# Mutations at the interface of a minibinder with rubrerythrin

Target, rubrerythrin from Thermotogaceae: MVSLGDLLSIALKIEASGYEFYSNLSRQHSDSLQKFFSDLAEQERQHQEIFRKLIEDDKKKNASLSNWIEEETAGYLKSLADVSIFPNIEKMKTNMTSQDALNFAIGVEKDSIIFYSELIPYIEEEKQIIKEIIAEEKRHLMDLLSIKL

Starting design, an 83-residue minibinder: MKKIDKRLEEFKKLSKQYKGEGMSFIKAVDLITIFLEAADTEEERDEARKIWREVFDENEGDDDKMYKELVEKLEEFKKRVKQ

Predicted starting complex, target first:
Amino acid sequence: MVSLGDLLSIALKIEASGYEFYSNLSRQHSDSLQKFFSDLAEQERQHQEIFRKLIEDDKKKNASLSNWIEEETAGYLKSLADVSIFPNIEKMKTNMTSQDALNFAIGVEKDSIIFYSELIPYIEEEKQIIKEIIAEEKRHLMDLLSIKL
Amino acid sequence: MKKIDKRLEEFKKLSKQYKGEGMSFIKAVDLITIFLEAADTEEERDEARKIWREVFDENEGDDDKMYKELVEKLEEFKKRVKQ
């Protein structure tokens, strides 16, 4: 059985990894690219704070009601994280060209949108906050696919 | 550009398996990625980037409309490049 809190903790880990990744890319560039990656890193940091709050709120609610995830959905999301998201994050920590790094980041951002979108039905309050995170992740993908290194 | 045609046929088969509207943005990303990777010149790649940005900006908040327009624009682009 996988709880909403378990999946929110995965989301927090994804955002924390994104913060570290974009912070490192920002330090590798100057001028407009430095600002571009620094802005992405700051947005990832803000998303971490949102997921921390949601995890805390979920713990308070679990005192009276269990918020369990439908079994097929939980299996899919665990597989997406374990098979795609986290392995790509690990590859992004290795020495690679900035273009290769962007390609892996695009994959993680795409999978993050899928992951977060599947959480929305299980969020009783604050669905709009998750939708705003998703909208920001879509703008990240628009920018990452448009940028020239 | 026979490589792009095979990839597009494969994409079309996979995209038919999706039900519901929640996957339109993901399909759009996959589609533009195919074109960016298949581009032979930086000029072609820049044109694909421009199409992607314009279609996204014009349709922010409506993924189904964005995907539909992206398909149309990229098909037109493919025709121009092959001529």

The site is a largely helical surface of the target, where nonpolar Ile113, Ile114, Leu141, Met142 and Leu145 lie among positively charged Lys110, Lys138, Arg139 and Lys148. The binder meets it mainly with helices 2 and 3. All structures and binding effects here are computed, and none is measured. Every mutation is in the binder, and each mutant is compared with the working design, the best one so far.

## The contact helices and the loop after helix 3

The mutant with phenylalanine 25 to valine and glutamate 60 to tryptophan is predicted to be less able to bind the target. In helix 2, Phe25 rests against target Ile113, Lys138 and Leu141, whereas the smaller valine reaches only Lys138. In the loop, tryptophan trades a salt bridge with target Arg139 for packing against Ala135 and Lys138. Either loss could contribute, and the starting design stays.

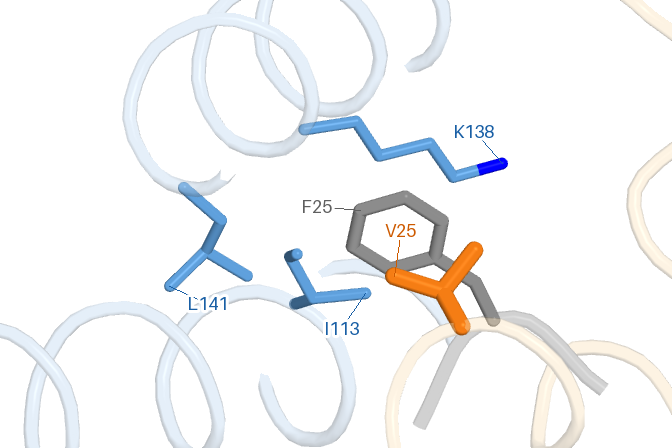
Phenylalanine 25 to valine beside target Ile113, Lys138 and Leu141, with the old side chain gray, the new one orange and target residues blue. Here and below, any dashes link polar atoms that lie close in one sampled model; the text goes by what most predictions agree on, which may be fewer bonds.

If the binder is given arginine 53 to leucine and glutamate 60 to alanine, it will likely bind far worse. Leu53, in helix 3, still touches target Met142 and adds Ser146, but Ala60 cannot pair with target Arg139. Binder Trp52 also loses its hydrogen bond to the target's Met142 backbone. These polar losses may explain the drop, and neither mutation is kept.

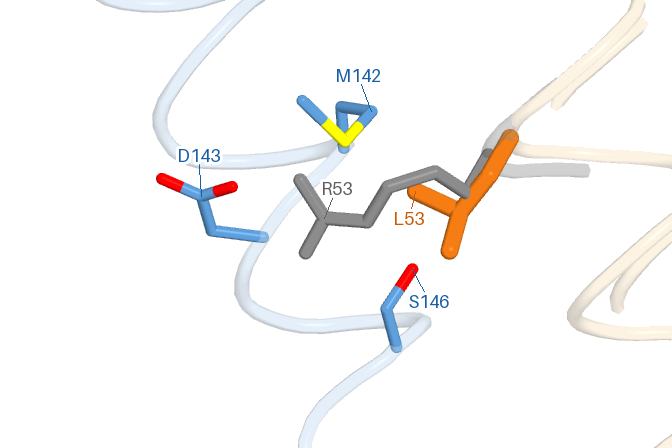
Arginine 53 to leucine, with target Met142, Asp143 and Ser146.

For this binder, glycine 22 to asparagine, threonine 33 to glutamine and phenylalanine 77 to leucine together are predicted to help binding. Where glycine made no lasting contact, Asn22 in helix 2 hydrogen-bonds to target Ser117 and Lys138 and lies against Ile113. Gln33 reaches further than threonine, bonding to target Lys110 and packing against Leu145. Position 77, in helix 4, stays off the interface. The new amides plausibly supply the gain, and all three mutations enter the working design.

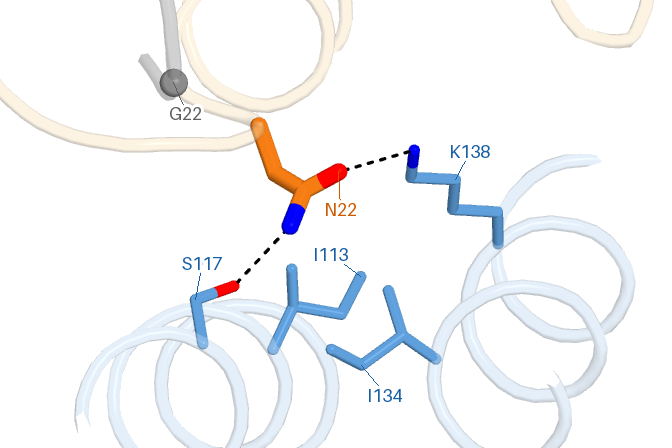
Glycine 22 to asparagine, with target Ile113, Ser117, Ile134 and Lys138.

The next mutant carries leucine 14 to lysine and isoleucine 26 to leucine, and is modelled as about as tight a binder as the working design. Position 14, in helix 1, has no stable target contact either way. Leu26 holds target Lys110 and Ile114 but gives up Ile113, apparently at little cost. The working design is unchanged.

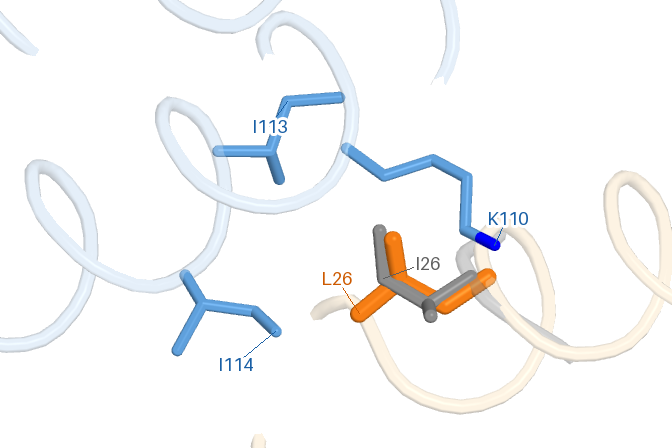
Isoleucine 26 to leucine, with target Lys110, Ile113 and Ile114.

## The middle of helix 2 and its surroundings

Valine 29 to tryptophan, glutamate 42 to glutamine and aspartate 57 to phenylalanine are expected to leave the binder less able to bind. Val29 sits against target Lys110, Leu141 and Leu145. In the mutant the binder shifts, placing Trp29 against target Ile113, Ser117 and Ile134 and Phe57 against Ser79, which suggests that the indole is too large for the valine's place. Neutral Gln42 also forfeits a salt bridge to target Lys148. The mutant is discarded.

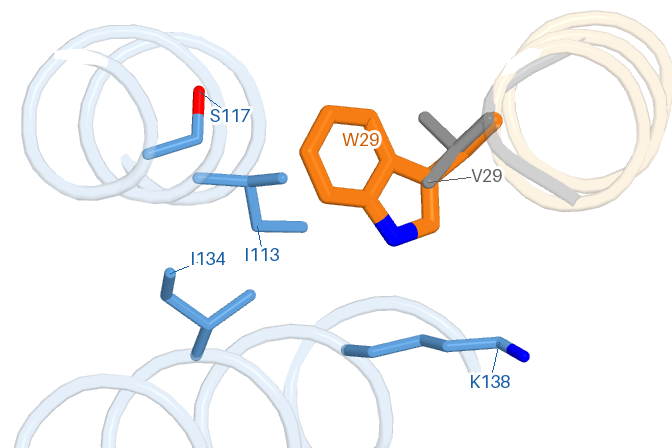
Valine 29 to tryptophan, with the old binder laid onto the new pose and target Ile113, Ser117, Ile134 and Lys138 drawn.

Given glutamate 21 to alanine, asparagine 22 to tyrosine and valine 29 to glutamine, the binder is predicted to bind worse. Loop residue Glu21 only grazed the target. Tyr22 hydrogen-bonds to target Glu118 in place of Ser117 and Lys138, while polar Gln29 retains only Leu141 of the valine's partners. The new bond seems not to repay these losses, and the working design stands.

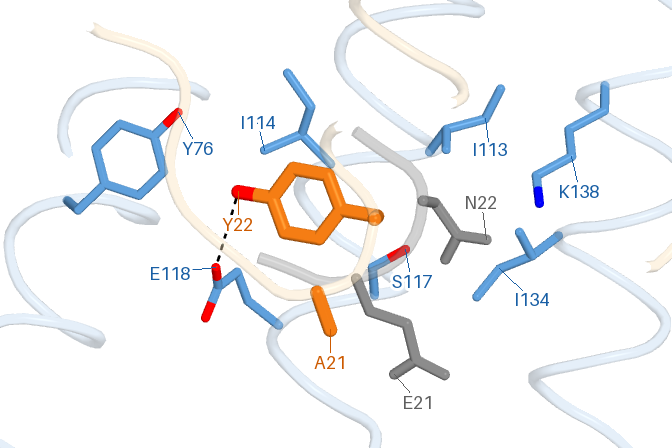
Asparagine 22 to tyrosine and glutamate 21 to alanine, with target Tyr76, Ile113, Ile114, Ser117, Glu118, Ile134 and Lys138.

Phenylalanine 25 to valine combined with phenylalanine 56 to alanine is computed to be roughly binding-neutral. Val25 again reaches only target Lys138, and Ala56 in helix 3 keeps Met142 but loses Lys138 and Arg139. New contacts may compensate: binder Trp52 and Arg53 engage target Ser146, and binder Met66 meets target Met142. The pair is not adopted, but it suggests that the earlier Val25 mutant suffered more from its change at position 60.

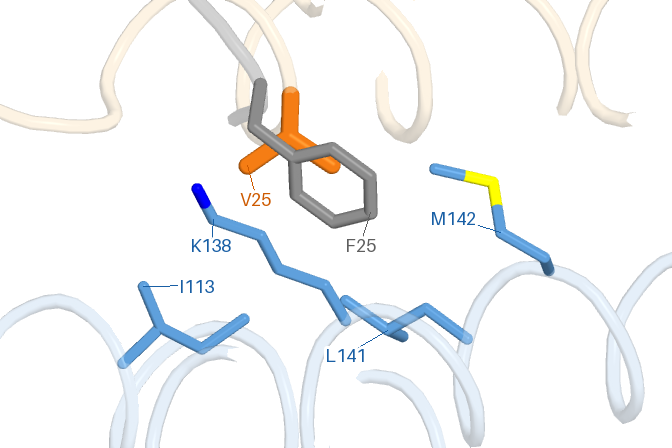
Phenylalanine 25 to valine, with target Ile113, Lys138, Leu141 and Met142.

With valine 29 to lysine, glutamine 33 to glutamate and glutamate 60 to methionine, the modelled binder is far looser than the working design. Lys29 puts a positive charge beside target Lys110, which loses both its hydrogen bond from binder position 33 and its salt bridge with binder Asp30. Met60 only brushes target Arg139. Repulsion and lost charge pairs are likely causes, and nothing is carried forward.

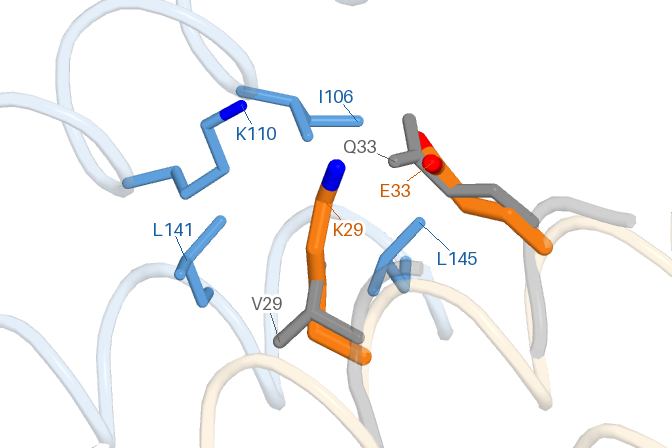
Valine 29 to lysine and glutamine 33 to glutamate, with target Ile106, Lys110, Leu141 and Leu145.

## Helices 3 and 4 alongside helix 2

The mutant with aspartate 57 to glutamine and lysine 82 to asparagine is predicted to be better able to bind. Position 57, in helix 3, skims target Met142 before and after, and position 82, at the end of helix 4, makes no lasting contact. The contacts do not explain the gain. Both mutations join the working design.

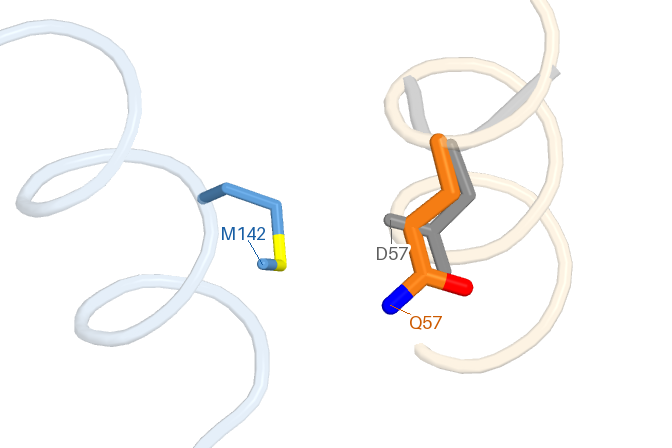
Aspartate 57 to glutamine, with target Met142.

If the binder receives valine 29 to glutamate, arginine 49 to isoleucine and aspartate 63 to phenylalanine, it will likely bind far worse. No reliable bound structure emerges, so only the old contacts offer clues. Glu29 brings a charge to a position beside nonpolar target Leu145, Ile49 replaces an arginine lying along target Ser146 and Lys148, and Phe63 cannot make the aspartate's salt bridge to target Lys138. The mutant is dropped.

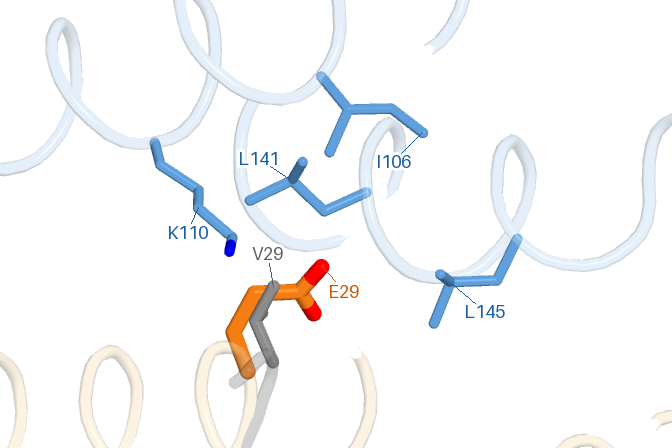
Valine 29 to glutamate, with target Ile106, Lys110, Leu141 and Leu145.

Isoleucine 26 to valine together with aspartate 46 to tyrosine is expected to hinder binding severely. Again the binder's placement is uncertain. Valine shortens a side chain that covered target Lys110, Ile113 and Ile114, and tyrosine removes the helix 3 carboxylate that paired with target Lys148. Either could be responsible, and neither is retained.

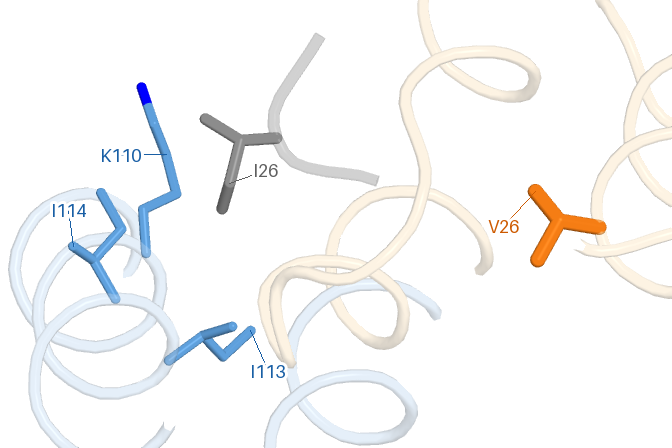
Isoleucine 26 to valine, with the mutant laid onto the earlier design's pose and target Lys110, Ile113 and Ile114 drawn.

The next mutant combines methionine 23 to alanine, isoleucine 26 to leucine and isoleucine 32 to threonine, and is computed to be a tighter binder than the working design. Ala23 withdraws from target Ile114, and Leu26 again covers only Lys110 and Ile114. Thr32 settles against target Leu145, which isoleucine hardly reached, although binder Gln33 loses its bond to target Lys110. Leu26 appeared earlier without a gain, hinting at position 23 or 32, but neither is tested alone. All three are kept.

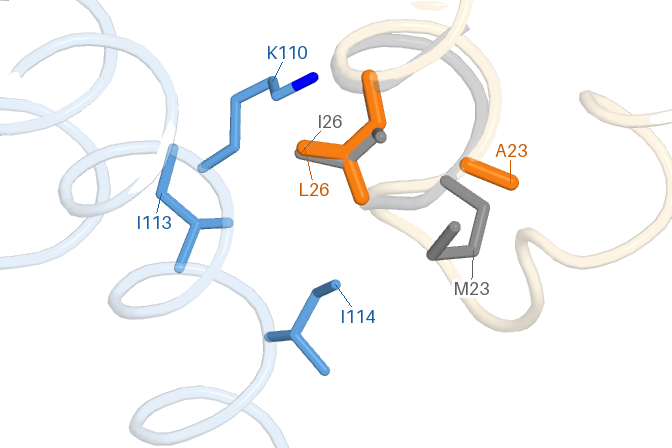
Isoleucine 26 to leucine and methionine 23 to alanine, with target Lys110, Ile113 and Ile114.

## The polar rim and the nonpolar center

Valine 29 to isoleucine, arginine 49 to glutamine and aspartate 63 to glycine are predicted to leave the binder less able to bind. Ile29 keeps the valine's partners. Gln49 removes a like charge near target Lys148 and hydrogen-bonds to the backbone of Leu145, Ser146 and Ile147. However, Gly63 abandons the salt bridge to target Lys138 and may loosen helix 4, which could outweigh those bonds. The working design stays.

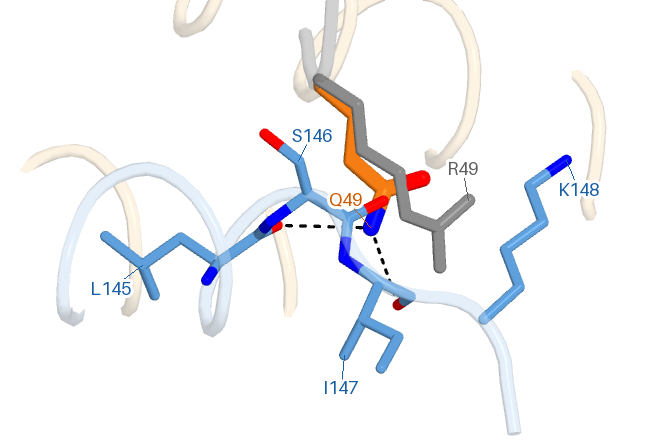
Arginine 49 to glutamine, with target Leu145, Ser146, Ile147 and Lys148.

Given asparagine 22 to valine, leucine 26 to lysine and glutamate 42 to glutamine, the binder is expected to bind worse. Val22 packs against target Ile113, Ile114 and Ser117 but has no side-chain group for hydrogen bonding. Lys26 keeps target Ile114 and loses the like-charged Lys110, while Gln42 again releases Lys148. Added packing apparently does not replace the polar pairings, and the mutant is set aside.

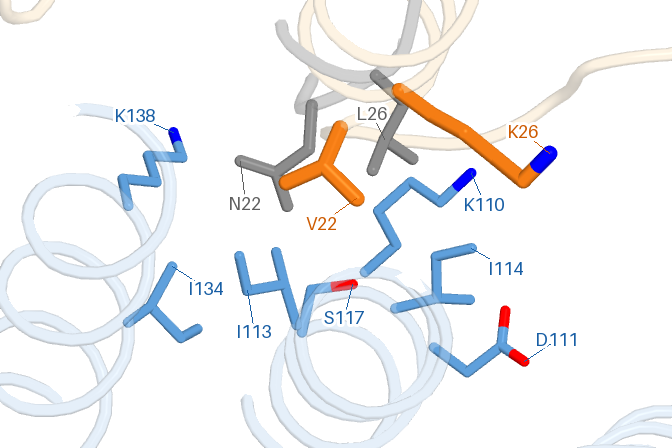
Asparagine 22 to valine and leucine 26 to lysine, with target Lys110, Asp111, Ile113, Ile114, Ser117, Ile134 and Lys138.

Phenylalanine 25 to aspartate, tryptophan 52 to phenylalanine and aspartate 63 to glutamine are predicted to hinder binding greatly. Asp25 gains a salt bridge to target Lys138 but leaves Ile113 and Leu141, and Gln63 loses its own bridge to that lysine. Phe52 still rests on target Met142 and Leu145 but lacks the indole NH that bonded to the Met142 backbone. One new charge pair seems too little compensation, and none of these is kept.

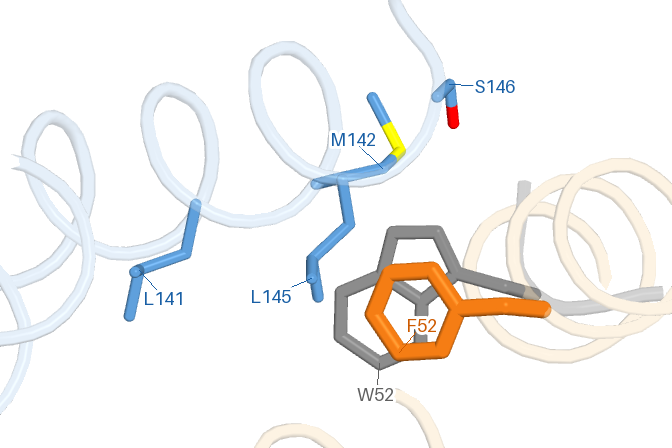
Tryptophan 52 to phenylalanine, with target Leu141, Met142, Leu145 and Ser146.

With phenylalanine 25 to leucine, valine 29 to phenylalanine and phenylalanine 56 to tyrosine, the modelled binder is far looser than the working design. It has no dependable bound position. Because positions 25 and 56 tolerated smaller residues together, crowding by Phe29 near target Leu141 and Leu145 is a plausible cause, though the hydroxyl of Tyr56 could also interfere. The working design is retained.

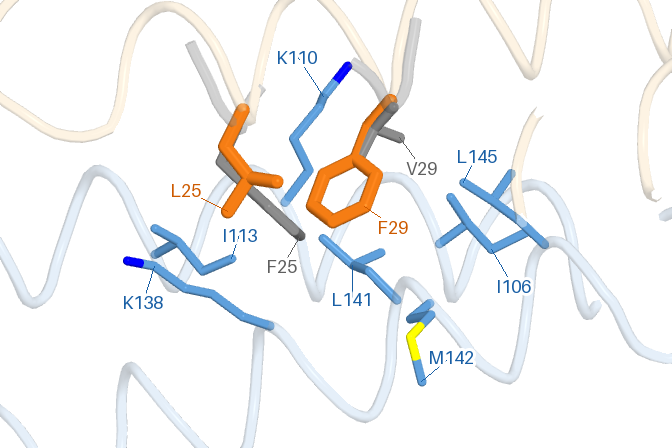
Valine 29 to phenylalanine and phenylalanine 25 to leucine, with target Ile106, Lys110, Ile113, Lys138, Leu141, Met142 and Leu145.

## The complete interface

The best design carries Asn22, Ala23, Leu26, Thr32, Gln33, Gln57, Leu77 and Asn82. It is predicted to bind far better than the starting design, and its interface is modelled with confidence.

Its sequence is: MKKIDKRLEEFKKLSKQYKGENASFLKAVDLTQIFLEAADTEEERDEARKIWREVFQENEGDDDKMYKELVEKLEELKKRVNQ

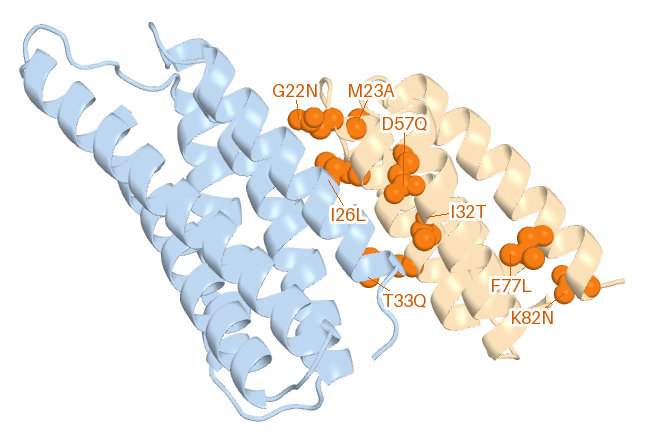
The whole final complex, with the target pale blue, the binder pale orange and side chains that differ from the start as orange spheres.

Because mutations always come in groups, preferences at single positions are inferences. At the center, the predictions favor a compact nonpolar residue at binder position 29, against target Leu141 and Leu145. Every mutant replacing this valine fares worse, whether the substitute is aromatic, polar, charged or isoleucine. They also favor leucine or isoleucine at 26 against target Ile114, and tryptophan at 52, which both packs on target Met142 and bonds to its backbone. Binder Phe25 and Phe56 add packing but can be trimmed together with little predicted change.

Around the rim, the predictions favor asparagine at binder position 22 for target Ser117 and Lys138, and acidic side chains facing the target's positive charges: Asp30 for Lys110, Glu42 and Asp46 for Lys148, Glu60 for Arg139 and Asp63 for Lys138. They argue against removing these carboxylates, placing lysine near target Lys110, or putting bulk or charge at binder position 29.